# Mutating an antibody Fv against ribosomal protein bL9

The target is large ribosomal subunit protein bL9 from Spirochaetota.

Target sequence: MKVILLENVVGLGKAGDIKNVADGYARNYLIPKKLAEVATRKKEEQLKLLSKKLAEKAKKFYENALSMKESLEREEIEIKVKAGEEGKLFGSVTNSDVARVLKEKGFDIDKRRILLDPVKLLGEYTVKIKLDEGVVASIKLKVTQE

Starting Fv, numbered sequentially along each chain: VH: QVQLQESGPGLVKPSETLSLTCTVSGFSVSPYPLHWVRQAPGKGLEWLGVIYSFGVNNYNTPFTSRLTISVDTSKNQFSLKLSSVTAADTAVYYCARESHPVLDHWGQGTLVTVSS VL: EIVLTQSPDFQSVTPKEKVTITCRASQSVLNLLHWYQQKPDQSPKLLIKHASTLESGIPSRFSGSGSGTDFTLTINSLEAEDAATYYCQQGYNRPFTFGQGTKLEIK

Here is the predicted structure of the unmutated complex.
């Protein structure tokens, strides 16, 4: 008998899996315990169609994130600050400062997407920006003397 | 059938906010980058900006302080707000869908006039 | 920003003739240049993507060529319905920009 698992079943599979099992096991244990239901051809086709639609949607999100990554990676940002001896900043440069400069360049990005440890020295840094579907953009940041 | 339709006031007073809505059918707004483009009378096309489903927007540089593009996935709509308008903002406004990397479907356009 | 300059601005053409429109970019846009047709009182319509790929449903008399900075749209045998304004658009860098347009009229 072919069944769809409703919950994780140790030694058999995970919720959502389709498994062939002995009829007695299904009828006397899995189905009565609400651990599985009968896998009809209609339900199998519905699950395959839904899975295909979700995969197609995820691919579009990924392609869009790659498009934004390419645009961001063509940018280079500079933040001028006051620094003291040996290039030490009096304060720090943070992801909020990067978000502000990117917005001036036309990129409206929530600072929580911007991965940068506070910068306390003049120099060049790589800023990482989390987009969608695991896509990460890398932008060059120059922190220079005012 | 993929369709986009702009709607909003045809007349806006100077210094006020221009507000437009694009209603879409035949597709979900969620997976597509969504654009606004305008065309002043007798002039060429000017790209205004894009919104992505993951909330990263990009605006044409002259508009960064005045322009907001937003999406309402529950209504299958996205919108444009342009603050502090002047006569220079008089144009036909188009919404468009991107199928990476091109604008493959456009709305019919709506004329917005900025006048006292 | 990347400036796209089209030539000519305007052309009066005879049916069945070959028409060539050029688009020059101020810097390389690779093949990320696209062509649109806009008929009077209508929205733009995509013709050519990636410099040379014909959009589905567009007649084969339209073709595109070029890469880098120099691009061409060709109409091999002009028909009366092709009277329109044609725009190139680059998708390489932000902001996206359009050429100034080329208006074709039928004699």
């Amino acid at each position: 008998m072919k069944v769809i698992l409703l919950e994780n079943v140790v030694g058999l599979g995970k919720a959502g899996d389709i498994k062939n099992v002995a009829d007695g096991y299904a009828r006397n244990y899995l189905i009565p315990k609400k651990l599985a239901e009968v896998a009809t051809r209609k339900k199998e086709e519905q699950l395959k169609l839904l899975s295909k639609k979700l995969a197609e949607k995820a691919k579009k999100f990924y392609e869009n994130a790659l498009s934004m990554k390419e645009s961001l990676e063509r940018e280079e940002i500079e933040i001028k600050v006051k620094a003291g001896e040996e290039g030490k900043l009096f304060g720090s440069v943070t992801n909020s400062d990067v978000a502000r400069v990117l917005k001036e360049k036309g990129f409206d990005i929530d600072k929580r997407r911007i991965l940068l440890d506070p910068v306390k020295l003049l120099g060049e840094y790589t800023v990482k920006i989390k987009l969608d579907e695991g896509v990460v953009a890398s932008i060059k940041l120059k922190v220079t003397q005012e | 059938q993929v369709q986009l339709q702009e709607s909003g006031p045809g007349l806006v007073k100077p210094s006020e906010t221009l507000s437009l809505t694009c209603t879409v059918s035949g597709f979900s707004v969620s997976p597509y980058p969504l654009h606004w483009v305008r065309q002043a009378p007798g002039k060429g096309l000017e790209w205004l900006g894009v919104i992505y489903s993951f909330g990263v927007n990009n605006y044409n540089t002259p508009f960064t302080s005045r322009l907001t593009i937003s999406v309402d996935t529950s209504k299958n709509q996205f919108s444009l707000k342009l603050s502090s308008v002047t006569a220079a903002d008089t144009a036909v406004y188009y919404c468009a869908r991107e199928s990476h990397p091109v604008l493959d479907h456009w709305g019919q356009g709506t004329l917005v006039t900025v006048s006292s | 920003e990347i400036v796209l300059t089209q030539s000519p601005d305007f052309q009066s053409v005879t049916p069945k003739e070959k028409v060539t429109i050029t688009c020059r970019a101020s810097q390389s846009v690779l093949n990320l240049l696209h062509w649109y047709q806009q008929k009077p009182d209508q929205s733009p319509k995509l013709l050519i993507k990636h410099a040379s790929t014909l959009e589905s449903g567009i007649p084969s008399r339209f073709s595109g060529s070029g890469s880098g900075t120099d691009f061409t749209l060709t109409i091999n045998s002009l028909e009366a319905e092709d009277a329109a304004t044609y725009y190139c658009q680059q998708g390489y860098n932000r902001p996206f920009t359009f050429g100034q347009g080329t208006k074709l009229e039928i004699k």

All structures and binding effects described here are computed predictions, not measurements.

## Round 1: Heavy-chain Ser53

The starting Fv is the first baseline. The mutation puts tyrosine in place of heavy-chain Ser53, a CDR-H2 residue that rests against target Phe61. Judged against the baseline, it confers essentially no change in predicted binding.

Tyrosine keeps that contact and hydrogen-bonds to target Asp132, while heavy-chain Tyr52 gains hydrogen bonds to target Ser67 and the Met68 backbone. However, heavy-chain Phe54 loses contact with Met68, which may offset the gains. Serine stays.

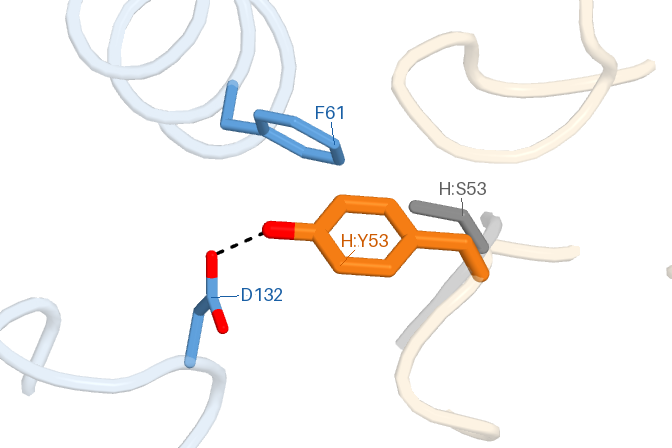
Tyrosine (orange) in place of heavy-chain Ser53 (gray), with target Phe61 and Asp132 (blue). Only one of the repeated predictions is pictured each time, with dashes for its possible hydrogen bonds; the text follows the consensus of the predictions, so the two can differ.

## Round 2: Heavy-chain Phe54

Serine goes in place of heavy-chain Phe54. This CDR-H2 residue nestles among target Asn64, Ala65, Met68, Leu131 and Asp132, and its backbone hydrogen-bonds to target Arg113. With serine included, the binder is expected to underperform the baseline.

The variant cannot be placed reliably on the target. A small polar side chain probably leaves this partly hydrophobic site unfilled, and phenylalanine is retained.

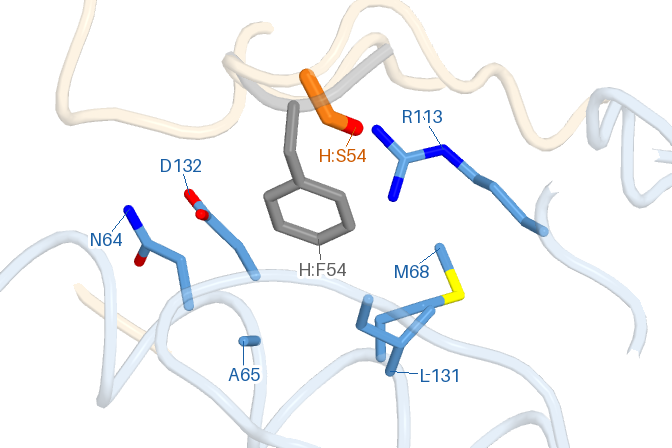
Serine in place of heavy-chain Phe54, overlaid on the baseline pose, with target Asn64, Ala65, Met68, Arg113, Leu131 and Asp132.

## Round 3: Heavy-chain Pro101

In CDR-H3, lysine goes in place of heavy-chain Pro101, which makes no consistent contact with the target. Swapped into the baseline, it boosts predicted binding.

Lysine forms a salt bridge with target Glu70. Elsewhere, heavy-chain Val56 meets target Arg113, and heavy-chain His100 leaves target Ser67. The long, positive side chain likely reaches polar partners that proline cannot. Lys101 joins the baseline.

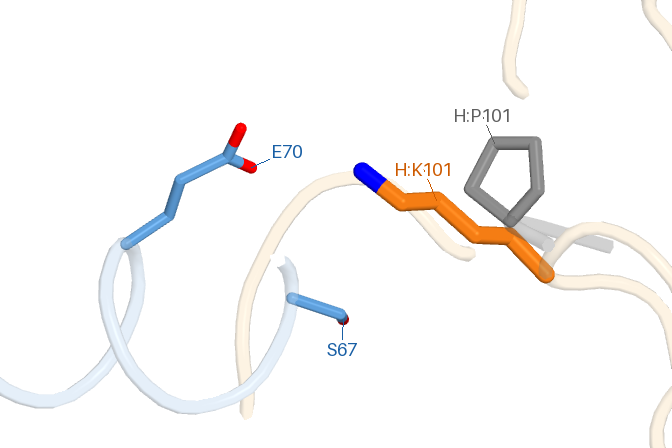
Lysine in place of heavy-chain Pro101, with target Ser67 and Glu70.

## Round 4: Light-chain Arg94

This round puts glycine in place of light-chain Arg94, a CDR-L3 residue that only grazes target Ser67 and Ser71. Relative to the baseline, the mutation confers diminished binding in the model.

Glycine just brushes Ser71, and heavy-chain Lys101 trades its salt bridge to target Glu70 for a hydrogen bond to Ser67. A large side chain here may help support the surrounding interface. The mutation is dropped.

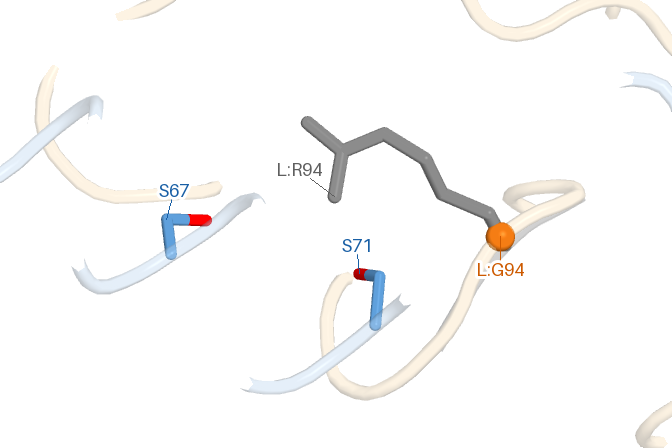
Glycine in place of light-chain Arg94, with target Ser67 and Ser71.

## Round 5: Light-chain Arg94

Next comes tyrosine in place of light-chain Arg94, with its glancing contacts to target Ser67 and Ser71. As long as tyrosine is included, the binder is predicted to outbind the baseline.

The ring lies against target Ser71 and Phe107, plausibly supplying packing that arginine lacks. Heavy-chain Lys101 gains a hydrogen bond to target Ser67. Heavy-chain Asn58 leaves Phe107 and now touches target Gly106 without hydrogen-bonding to it. Tyr94 is carried forward.

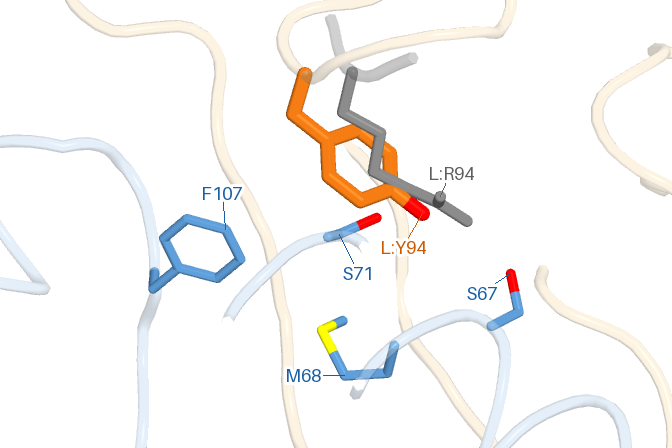
Tyrosine in place of light-chain Arg94, with target Ser67, Met68, Ser71 and Phe107.

## Round 6: Heavy-chain Asn58

Phenylalanine goes in place of heavy-chain Asn58, which sits in CDR-H2 against target Gly106. Introduced into the baseline, it does not appreciably alter predicted binding.

The ring spans target loop residues Gly106 and Phe107 and the adjacent Lys105. Meanwhile, light-chain Tyr94 loses Phe107 and heavy-chain Ser53 loses target Phe61, so packing seems merely redistributed. Asparagine stays.

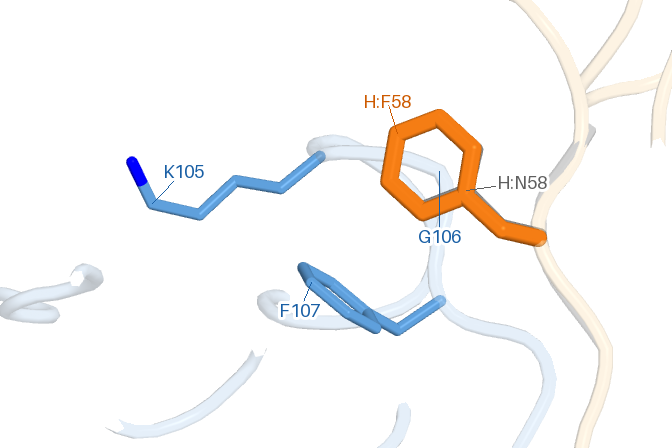
Phenylalanine in place of heavy-chain Asn58, with target Lys105, Gly106 and Phe107.

## Round 7: Heavy-chain Val56

The mutation is threonine in place of heavy-chain Val56, a CDR-H2 residue touching target Met68, Ile109 and Arg113. Judged against the baseline, it confers greatly diminished predicted binding.

No dependable bound arrangement emerges. Threonine resembles valine in shape but replaces a methyl with a hydroxyl, which is probably costly to bury beside methionine and isoleucine. Valine is kept.

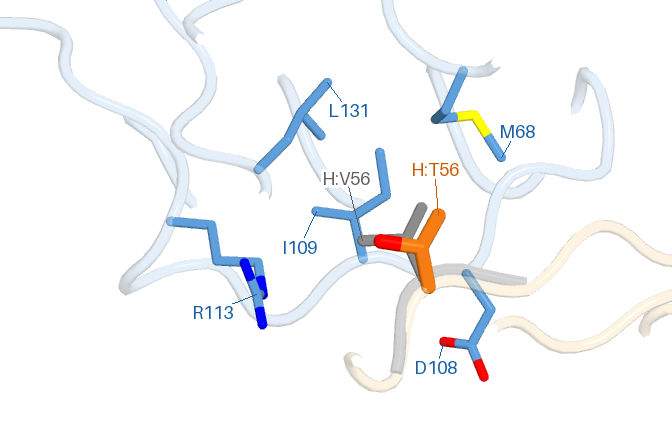
Threonine in place of heavy-chain Val56, overlaid on the baseline pose, with target Met68, Asp108, Ile109, Arg113 and Leu131.

## Round 8: Heavy-chain Pro31

In CDR-H1, leucine goes in place of heavy-chain Pro31, which contacts target Lys57, Lys60 and Phe61 and hydrogen-bonds through its backbone to target Asn64. With leucine, the binder is expected to bind better than the baseline.

Leucine keeps all but the Lys60 contact, so its own contacts do not explain the gain. The neighbors may settle more favorably: heavy-chain Phe54 regains Asn64, heavy-chain Lys101 hydrogen-bonds to the target Ser67 backbone, and light-chain Tyr94 reaches target Met68, although heavy-chain Ser53 loses Phe61. Leu31 enters the baseline.

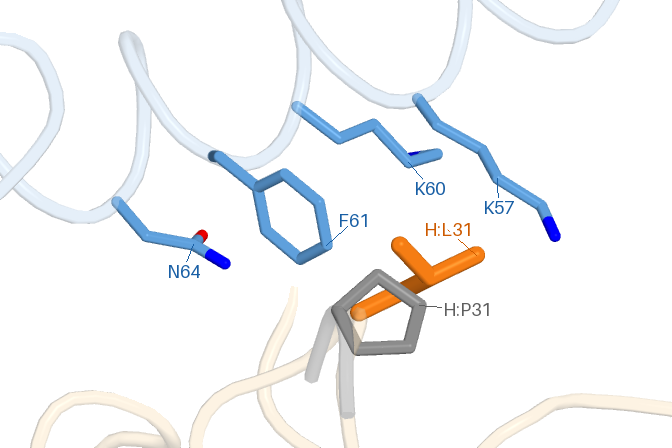
Leucine in place of heavy-chain Pro31, with target Lys57, Lys60, Phe61 and Asn64.

## Round 9: Heavy-chain Tyr52

Glutamine goes in place of heavy-chain Tyr52, a CDR-H2 residue that lies across target Asn64 and Met68 and hydrogen-bonds to target Ser67. Swapped into the baseline, it severely impairs modelled binding.

Glutamine only skims Asn64 and Met68, and the hydrogen bond disappears. A flexible amide apparently cannot cover this helix as the ring does. Tyrosine remains.

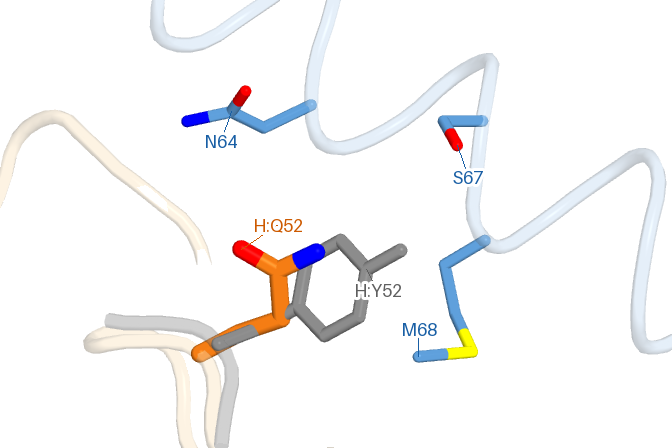
Glutamine in place of heavy-chain Tyr52, with target Asn64, Ser67 and Met68.

## Round 10: Heavy-chain Lys101

This round puts tyrosine in place of heavy-chain Lys101, which now rests on target Ser67 and hydrogen-bonds to its backbone, its side chain and target Ser71. Compared with the baseline, the mutation confers weaker predicted binding.

Tyrosine touches Ser67 and hydrogen-bonds to target Glu70, but the bonds to the serines are gone. Heavy-chain Tyr52 also loses its bond to Ser67, and light-chain Tyr94 leaves target Met68. A rigid ring seems less suited to this polar network, and lysine stays.

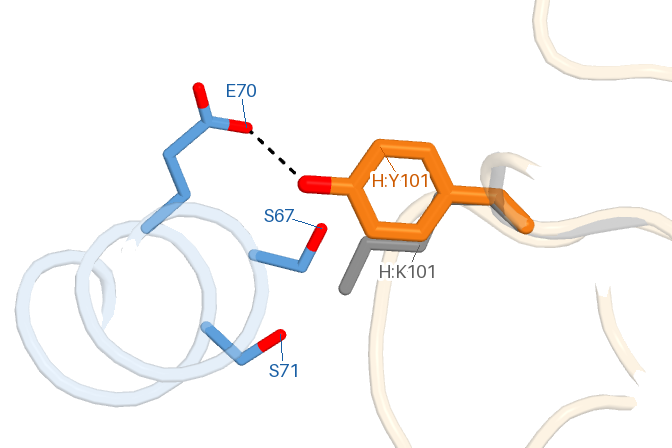
Tyrosine in place of heavy-chain Lys101, with target Ser67, Glu70 and Ser71.

## Round 11: Heavy-chain Tyr52

Tryptophan goes in place of heavy-chain Tyr52, the partner of target Asn64, Ser67 and Met68. As long as it is included, the binder is predicted to fall far below the baseline.

Tryptophan still covers Asn64 and Met68 but makes no hydrogen bond to Ser67. Heavy-chain Pro33, Val56 and Thr61 lose target Asn64, Arg113 and Lys105, respectively, suggesting that the larger ring displaces its surroundings. The baseline is unchanged.

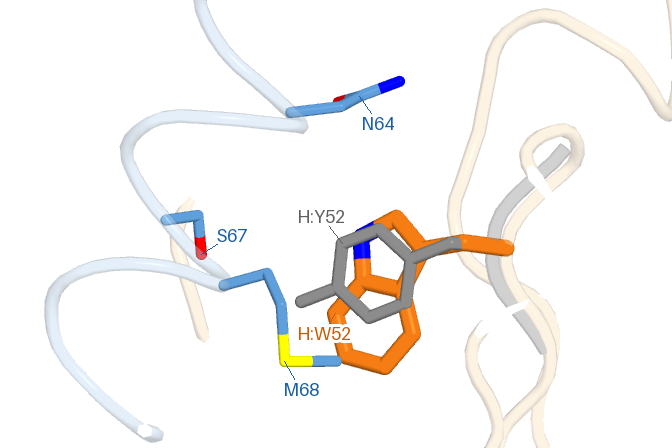
Tryptophan in place of heavy-chain Tyr52, with target Asn64, Ser67 and Met68.

## Round 12: Heavy-chain Phe54

Here the mutation is tryptophan in place of heavy-chain Phe54, which sits between the target's helix (Asn64, Ala65, Met68) and strand (Leu131, Asp132). Placed in the baseline, it sharply impairs predicted binding.

The variant's position on the target is uncertain. The site may be too tight for an indole, in which case aromatic character alone is insufficient. Phenylalanine is kept.

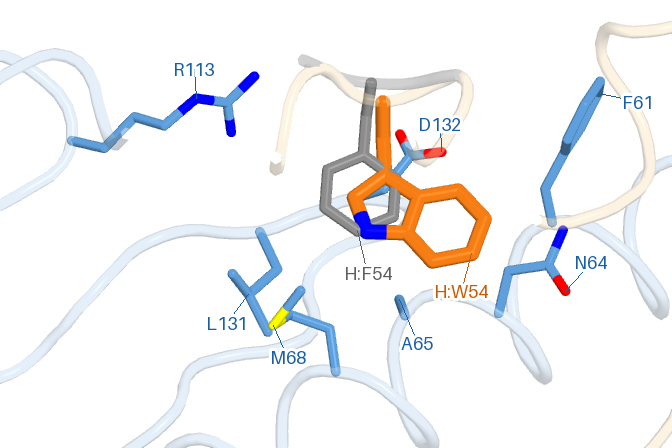
Tryptophan in place of heavy-chain Phe54, overlaid on the baseline pose, with target Phe61, Asn64, Ala65, Met68, Arg113, Leu131 and Asp132.

## Round 13: Heavy-chain Lys101

Glutamate goes in place of heavy-chain Lys101, the hydrogen-bond donor to target Ser67 and Ser71. Judged against the baseline, it confers much weaker computed binding.

Only a faint contact with Ser67 survives. A carboxylate cannot donate lysine's hydrogen bonds and is probably repelled by target Glu70. Lysine is retained.

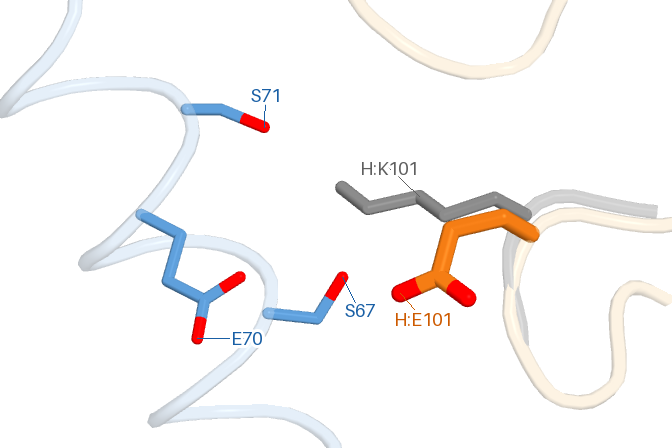
Glutamate in place of heavy-chain Lys101, with target Ser67, Glu70 and Ser71.

## Round 14: Heavy-chain Phe54

Proline goes in place of heavy-chain Phe54, which contacts target Asn64, Ala65, Met68, Arg113, Leu131 and Asp132. With proline included, the binder is expected to trail the baseline by a wide margin.

Of these contacts, only the backbone hydrogen bond to Arg113 persists, and heavy-chain framework residue Thr61 loses target Lys105. The ring's packing thus appears central to this position. The mutation is set aside.

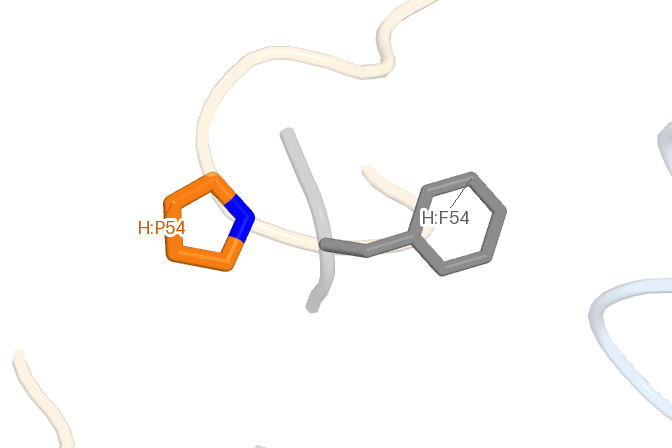
Proline in place of heavy-chain Phe54, with the baseline binder overlaid on the variant's pose.

## Round 15: Light-chain Tyr94

This round puts aspartate in place of light-chain Tyr94, which lies against target Met68, Ser71 and Phe107. Swapped into the baseline, it greatly impairs predicted binding.

The model finds no convincing placement for the variant. A short, charged side chain likely matches the nonpolar Met68 and Phe107 poorly. Tyrosine stays.

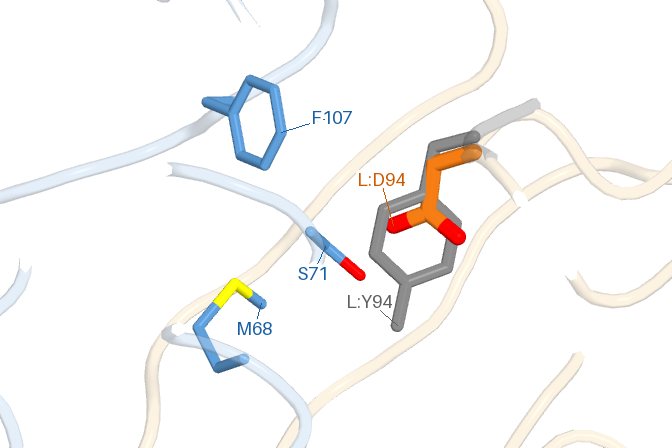
Aspartate in place of light-chain Tyr94, overlaid on the baseline pose, with target Met68, Ser71 and Phe107.

## Round 16: Heavy-chain Tyr32

In CDR-H1, aspartate goes in place of heavy-chain Tyr32, which leans on target Lys60. Relative to the baseline, it confers diminished predicted binding.

Aspartate forms a salt bridge with Lys60, while light-chain Tyr94 loses target Met68. Charged groups must shed water to pair, so the bridge may not repay the lost packing. Tyrosine is retained.

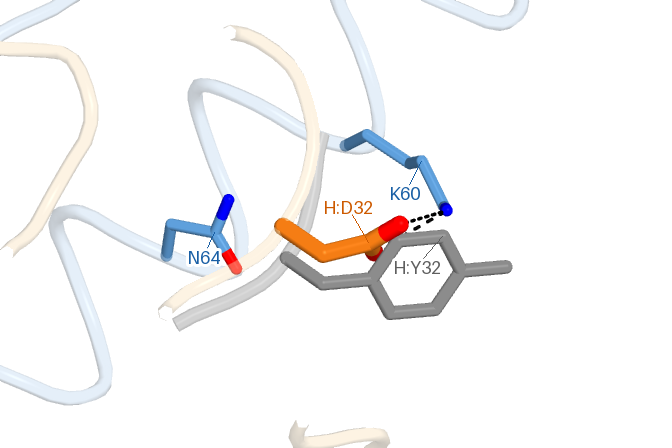
Aspartate in place of heavy-chain Tyr32, with target Lys60 and Asn64.

## Round 17: Heavy-chain Tyr52

Valine goes in place of heavy-chain Tyr52, which covers target Asn64 and Met68 and hydrogen-bonds to target Ser67. Carrying valine, the binder is predicted to underperform the baseline severely.

Valine touches Asn64 and Met68 but cannot bond to Ser67, and heavy-chain Phe54 loses target Asn64, Ala65 and Met68. Heavy-chain Gly55 and Tyr59 gain hydrogen bonds to target Asp110 and Asp108, respectively, and heavy-chain Val56 meets target Leu131. CDR-H2 seems to slide away from the helix without adequate compensation. Tyrosine stays.

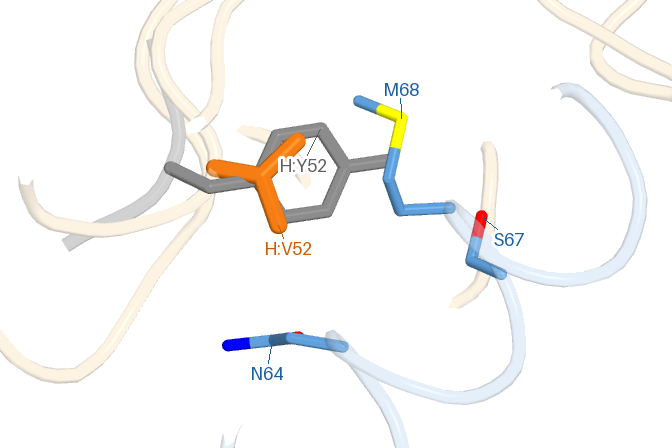
Valine in place of heavy-chain Tyr52, with target Asn64, Ser67 and Met68.

## What the target wants from a binder

The best design is the baseline set in round 8, combining heavy-chain Leu31 and Lys101 with light-chain Tyr94. It is predicted to bind far better than the starting Fv, and its interface is modelled with confidence.

Final sequence: VH: QVQLQESGPGLVKPSETLSLTCTVSGFSVSLYPLHWVRQAPGKGLEWLGVIYSFGVNNYNTPFTSRLTISVDTSKNQFSLKLSSVTAADTAVYYCARESHKVLDHWGQGTLVTVSS VL: EIVLTQSPDFQSVTPKEKVTITCRASQSVLNLLHWYQQKPDQSPKLLIKHASTLESGIPSRFSGSGSGTDFTLTINSLEAEDAATYYCQQGYNYPFTFGQGTKLEIK

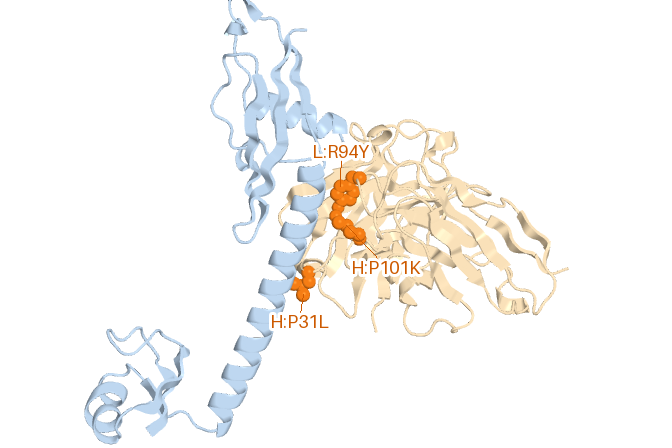
The final complex, with the target in pale blue, the binder in pale orange and the side chains that differ from the start as orange spheres.

The predictions favor a closely fitted CDR-H2 around target Met68. On the heavy chain, this means tyrosine at 52 for both packing and a hydrogen bond to target Ser67, phenylalanine at 54 between helix and strand, and nonpolar valine at 56. The backbones of heavy-chain Asn57 and Tyr59 pair with the target loop at Asp108 and Gly106, and that of light-chain Tyr92 bonds to target Arg74.

Around this core, they favor a flexible, positive donor at heavy-chain 101 near target Ser67, Glu70 and Ser71, and a tyrosine ring at light-chain 94 against target Met68 and Phe107. Leucine at heavy-chain 31 and tyrosine at 32 suit the target helix from Lys57 to Asn64.

The predictions disfavor shrinking or enlarging the rings at heavy-chain 52 and 54, adding polarity at heavy-chain 56, and placing acids at heavy-chain 32, heavy-chain 101 or light-chain 94. Extra rings at heavy-chain 53 or 58 bring no clear predicted benefit, probably because their new contacts come at a neighbor's expense.